# Editing a minibinder against 5-formyltetrahydrofolate cyclo-ligase

The target is 5-formyltetrahydrofolate cyclo-ligase from Alphaproteobacteria.

Target sequence: MKSAARQLARERRDGTDSGLGLRAAERLRAEIGAPNGHPIAAYLPIGSEIDPLPALRGWPVCLPVVEGRGQPLRFRLWEEGAPLAPGPFGTRHPERGVWVQPRYLVVPLLAFDRRCMRLGYGGGFYDRTLAMLRALHPVRAIGFAFAVQEVPVVPVEDTDAPLDAVVTEHETFRRR

Starting minibinder: RAPYTERDREFIRENERFQRQYRREKRRARRRGGRLTYKDFLRRNPEYQRYILEMLRYSFRNNERRYRRLQ

The two are predicted to dock like this:
Amino acid sequence: MKSAARQLARERRDGTDSGLGLRAAERLRAEIGAPNGHPIAAYLPIGSEIDPLPALRGWPVCLPVVEGRGQPLRFRLWEEGAPLAPGPFGTRHPERGVWVQPRYLVVPLLAFDRRCMRLGYGGGFYDRTLAMLRALHPVRAIGFAFAVQEVPVVPVEDTDAPLDAVVTEHETFRRR
Amino acid sequence: RAPYTERDREFIRENERFQRQYRREKRRARRRGGRLTYKDFLRRNPEYQRYILEMLRYSFRNNERRYRRLQ
Repeated sequence: MKSAARQLARERRDGTDSGLGLRAAERLRAEIGAPNGHPIAAYLPIGSEIDPLPALRGWPVCLPVVEGRGQPLRFRLWEEGAPLAPGPFGTRHPERGVWVQPRYLVVPLLAFDRRCMRLGYGGGFYDRTLAMLRALHPVRAIGFAFAVQEVPVVPVEDTDAPLDAVVTEHETFRRR
Repeated sequence: RAPYTERDREFIRENERFQRQYRREKRRARRRGGRLTYKDFLRRNPEYQRYILEMLRYSFRNNERRYRRLQ
């Protein structure tokens, strides 16, 4: 059921005008505000994912590393151009770099609702990761998406971790 | 922010109905010493699965129309 839903969401996203990403990046940078030297967890876009990296220029960035099914993500600092290795699910991750536990995360998604719940890719990686990080310190988890990815309600499981905000090219949604 | 359509509100209400049913059945299972996962609930309830897909199809079509006007 959720995999058919994810396929439909991917097809809609694939049709989206990629020029909208730059407008969304302006909003994302504004929503992050002043990270004060804290690294920001980003992601390398896969397929038609909206690209968060233009919003993050000049700030320290870390990237997720998939360590195994059922495990939370870990994050390594990464500078643009530094070597990447292949990982599962078409991901790539830094070959080297300091391991960090980010307080700011930009989170990819297939769909979201106004409660800032997200439909992810099915592995539960960000749900486990946010649960773990939020137990260690305060976290700002910001979904980054095109406006067409909004739905009226994302069906939730007990283990789903909410985002603090979702940014699109059209507006910013904030969880209370 | 665009207002919810009446169809959007219908999807929200129906999701709440299914979620209440899930919570009830989960509590019942726990009282019997068992566990009902959300995946188990979805598997047992194909009408909820259909509802979710209908909601996604409607929403993506409606959003495309909505946001094209704003472009």

Every structure and outcome here comes from a model's predictions, and none was measured in an experiment.

## L56->F

L56->F, in the binder's third helix, was computed to be favorable. Leucine had touched the target's A5 and V151, and phenylalanine kept both while also reaching L119 and P155. The larger ring probably filled this hydrophobic pocket more completely. This variant became the parent sequence.

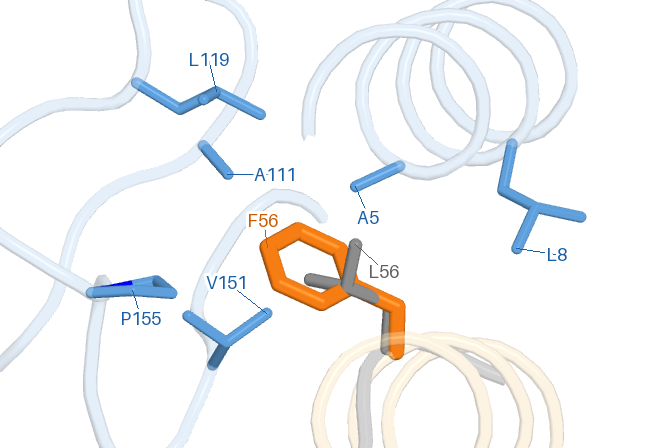
L56->F near target A5, L119, V151 and P155, with the old side chain in gray, the new one in orange and target residues in blue. Throughout, dashed lines are the polar contacts of just the one model drawn; the text counts only contacts that most of the models share.

## F60->H

One turn along the helix, F60->H left the ranking about where it was. Phenylalanine had lain against target L8, A9, R12, Q149 and V151, whereas the more polar histidine met only R12. The binder's F56 picked up L8 and A9, which may have offset the loss. The parent sequence kept F60.

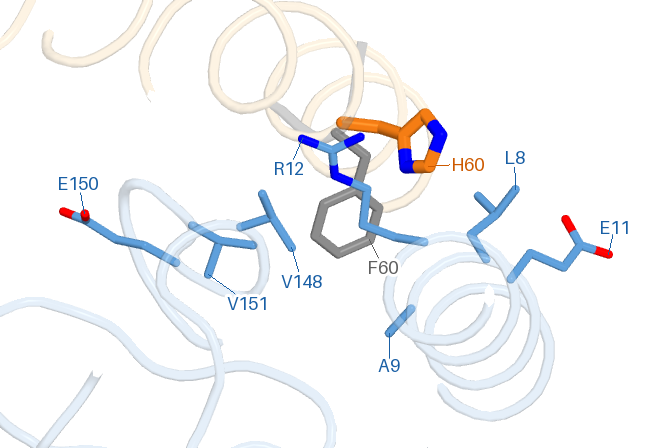
F60->H beside target L8, A9, R12 and V151.

## R69->Q

The model was essentially indifferent to R69->Q. Neither side chain made a lasting contact with the target from this spot late in the third helix, so the charge seemed to matter little. R69 stayed.

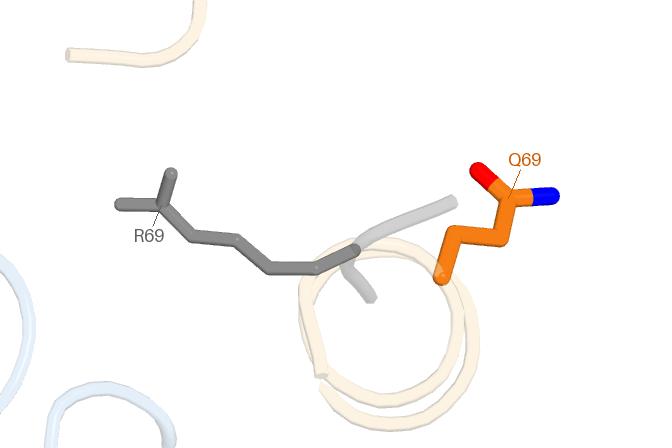
R69->Q, with the old binder overlaid on the new pose and no target residue near enough to draw.

## A2->K/E64->I

With A2->K/E64->I, predicted binding hardly moved. In the binder's opening loop, lysine kept alanine's backbone hydrogen bond to target R114. In the third helix, isoleucine still touched target R12 but could not form glutamate's salt bridge. That bridge may be dispensable, although the paired edits could have masked each other. Neither was kept.

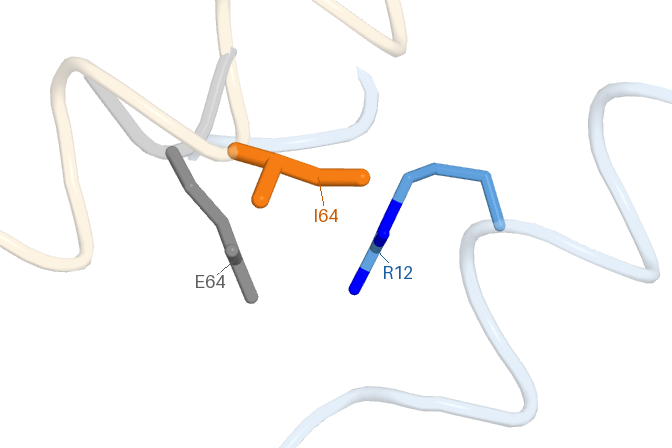
E64->I next to target R12.

## E64->D

E64->D ranked about level with the parent sequence. Aspartate is one carbon shorter than glutamate, yet it preserved the salt bridge to target R12, so either acid appeared able to reach. E64 remained.

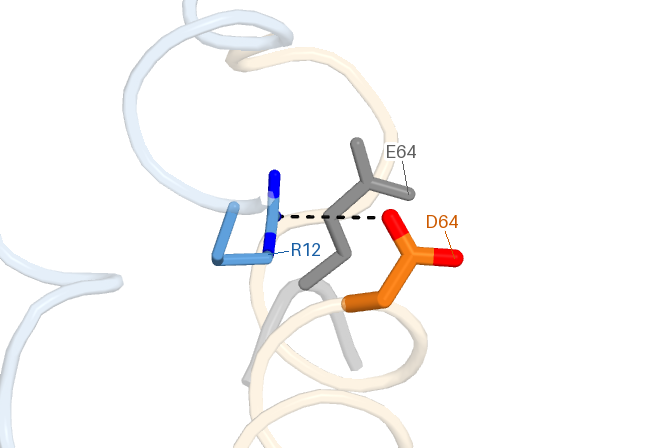
E64->D next to target R12.

## F11->Y/F56->M

The F11->Y/F56->M variant was predicted to bind more weakly. In the first helix, F11 had rested on target P152, while tyrosine only grazed V153. Methionine at 56 held on to target A5 but lost L119, V151 and P155. Both edits gave up hydrophobic contact, so either could have been responsible, and both were dropped.

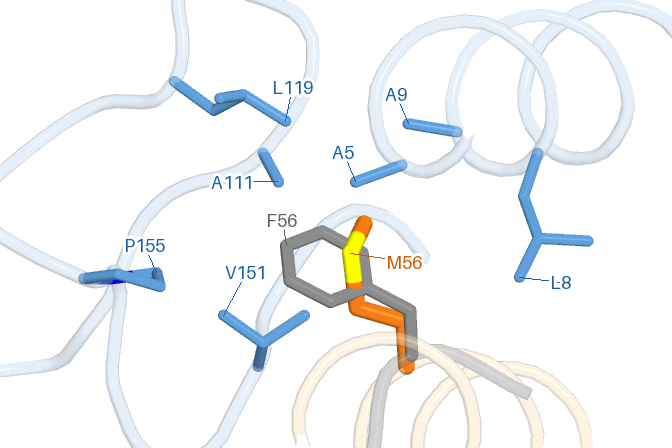
F56->M among target A5, L119, V151 and P155.

## N15->H/K39->E

N15->H/K39->E was more likely to bind, by the model. Histidine in the first helix sat against target V153, as asparagine had. In the second helix, K39 had had no regular partner, and glutamate brushed target K2, where a negative charge should be more welcome than a positive one.

Nearby, the binder's Y22 gained a hydrogen bond to target E157, and its R23 replaced K26 in a salt bridge to target D158. The gain could not be assigned to either edit alone, and both entered the parent sequence.

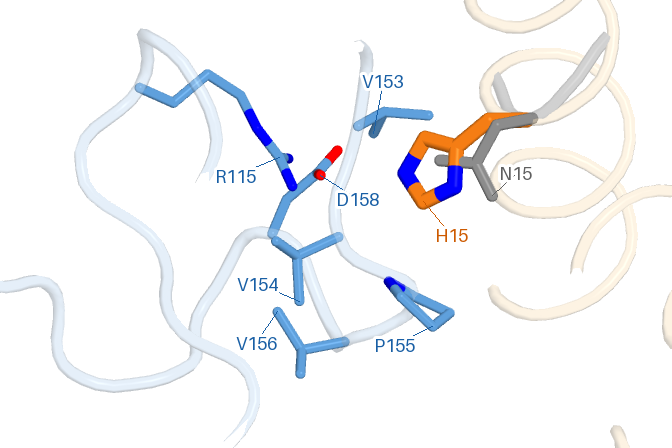
N15->H beside target R115, V153 and P155.

## H15->F/F56->M

The model expected H15->F/F56->M to be a weaker binder. Phenylalanine at 15 added target R115 and P155 to the existing V153 contact. At 56, the ring had by now also reached target A111, and methionine retained only A5 and V151. Both variants carrying M56 ranked worse, which suggested that the pocket preferred a broad ring to a flexible chain, though methionine was never tested alone. The parent sequence stood.

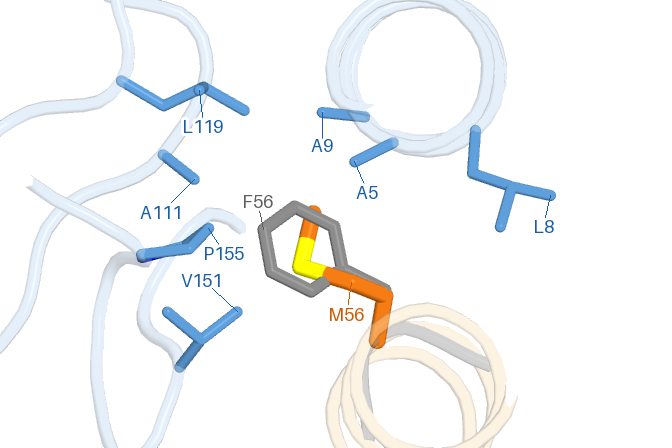
F56->M in the pocket lined by target A5, A111, L119, V151 and P155.

## L53->F

L53->F, in the third helix, was computed to be unfavorable. Leucine had nestled against M1, A4 and A5 at the start of the target. Phenylalanine kept A4 but traded the other two for L8, and the binder's Y22 lost its hold on target E157. The ring may have been too bulky to sit well on this helix surface, and L53 was retained.

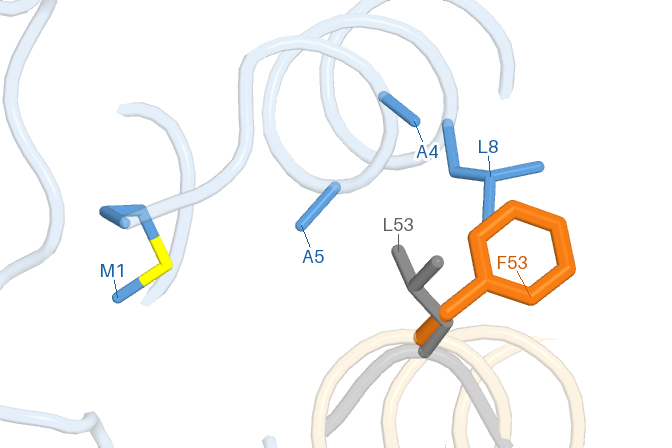
L53->F against target M1, A4, A5 and L8.

## L42->D/S59->D

L42->D/S59->D ranked far worse. In the second helix, residue 42 switched its contact from target K2 to M1. In the third, serine had touched target V151, while aspartate found no stable partner. Binder Y22 and Y38 also lost contact with target E157 and V156, respectively. Placing charges near nonpolar surface probably cost more in shed water than it returned, but the two edits' shares were not separated. Both were discarded.

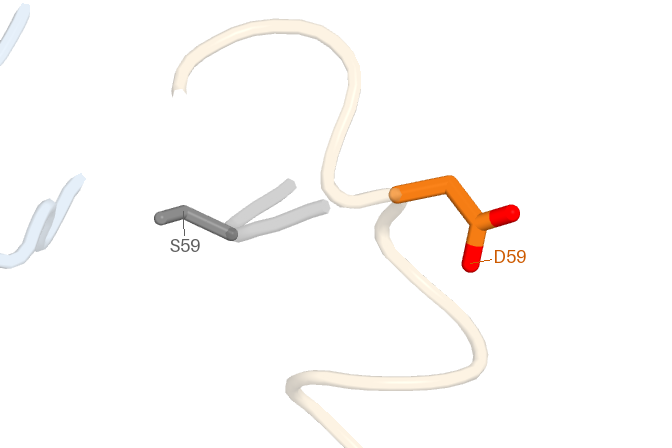
S59->D, with the old binder overlaid on the new pose and no target residue within drawing range.

## Y4->R

Y4->R made no real difference to the prediction. Like tyrosine, arginine lay against target R114 from the opening loop, but it brought two positive charges together. A new backbone hydrogen bond from binder R1 to target E171 may have compensated. Y4 stayed.

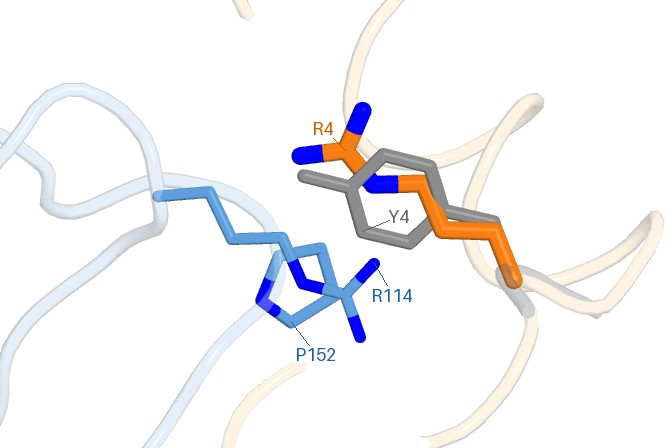
Y4->R near target R114 and P152.

## D8->E

Lengthening an acid in the first helix with D8->E was computed to be neutral. Both side chains touched target P152, and the extra carbon brought no new partner. The edit was not carried forward.

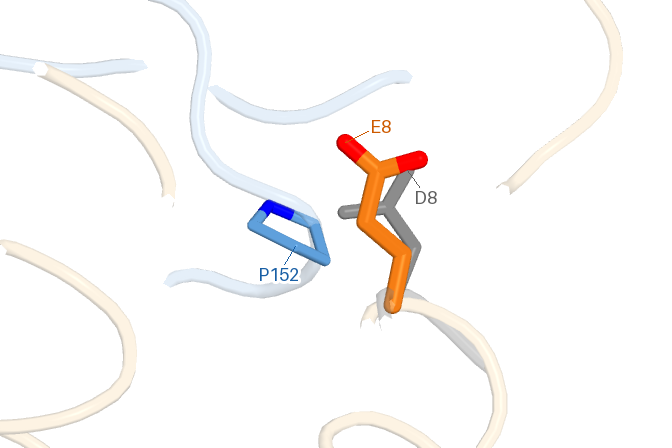
D8->E beside target P152.

## Y38->W

The Y38->W variant was less likely to bind, by the model. From the second helix, tyrosine had covered target P155, V156 and E157. Tryptophan kept only E157 and touched K2 instead. Binder Q19 and Y22 also lost their hydrogen bonds to target V156 and E157, suggesting that the larger ring disturbed the fit along this loop. The parent sequence kept Y38.

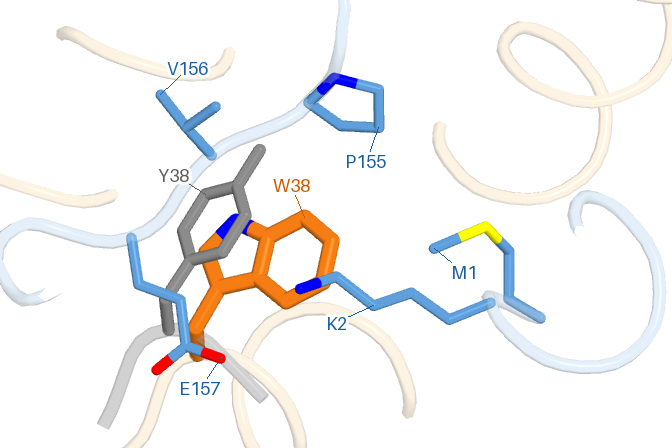
Y38->W among target K2, P155, V156 and E157.

## L70->I

Near the binder's C-terminus, L70->I ranked much like the parent sequence. Isoleucine made fuller contact with target H170, which leucine had only skimmed, but this peripheral contact seemed to count for little. L70 remained.

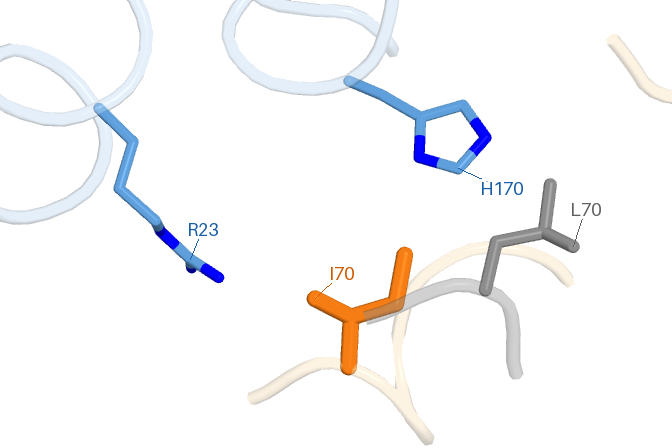
L70->I near target H170 and R23.

## A2->F

A2->F was predicted to bind more tightly. Residue 2 kept its backbone hydrogen bond to target R114, and the ring added no contact of its own. Its neighbors changed, however: binder R1 gained a backbone hydrogen bond to target E171, and Y4 gained hydrogen bonds to target R114 and E150. Phenylalanine may have helped position the loop, though its own contacts did not explain the gain. It joined the parent sequence.

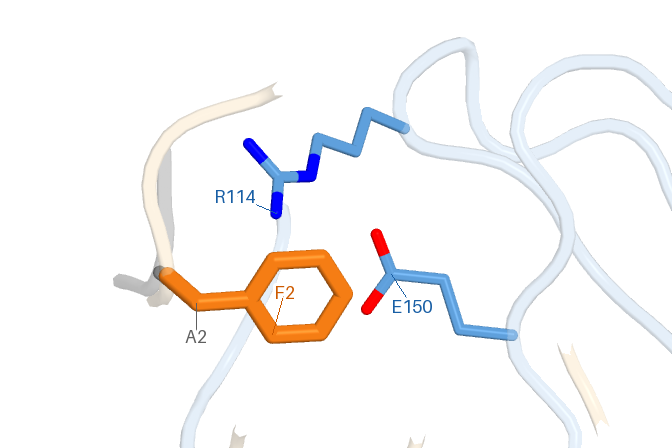
A2->F near target R114 and E150.

## N63->V

N63->V, in the third helix, was expected to be a weaker binder. Asparagine had hydrogen-bonded to the backbone of target V148 and E150. Valine, with no polar side-chain atoms, merely touched V148. Binder S59 picked up a bond to the E150 backbone, but that apparently did not replace what the amide had supplied. N63 was kept.

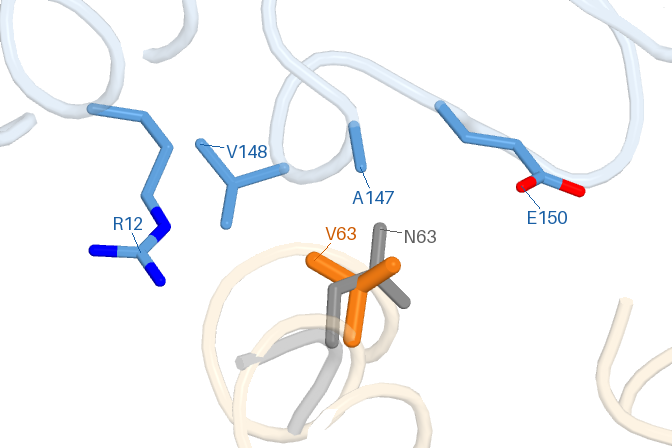
N63->V beside target A147, V148 and E150.

## The best design

The best design carried A2->F/N15->H/K39->E/L56->F. It ranked far better than the start, and the model was confident in its interface.

Final sequence: RFPYTERDREFIREHERFQRQYRREKRRARRRGGRLTYEDFLRRNPEYQRYILEMFRYSFRNNERRYRRLQ

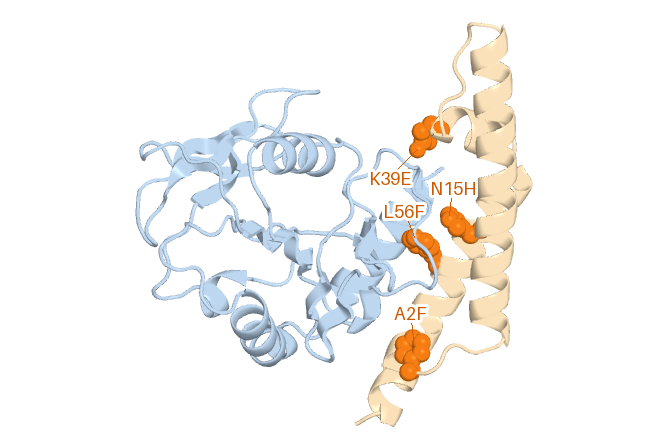
The final complex, with the target in pale blue, the binder in pale orange and the side chains that differ from the start as orange spheres.

## What this target wants

The predictions favored a hydrophobic core on the binder's third helix: phenylalanine at 56 in the pocket of target A5, A111, L119, V151 and P155, with the smaller leucine at 53. Beside that core, they favored asparagine at 63, whose amide could pair with the target's backbone.

Along the target's P152 to E157 stretch, the best design used F11, H15, Q19, Y22 and Y38, with tyrosine preferred to tryptophan at 38. H15 was favored as a pair with E39, which ended up in a salt bridge with target K2. Phenylalanine at 2 was favored too, perhaps by settling the opening loop against target R114.

Binder positions 4, 8, 60, 64, 69 and 70 tolerated the edits tried, with no predicted gain. The predictions argued against larger rings at 38 and 53, valine at 63, aspartates at 42 and 59 together and, with less certainty, methionine at 56.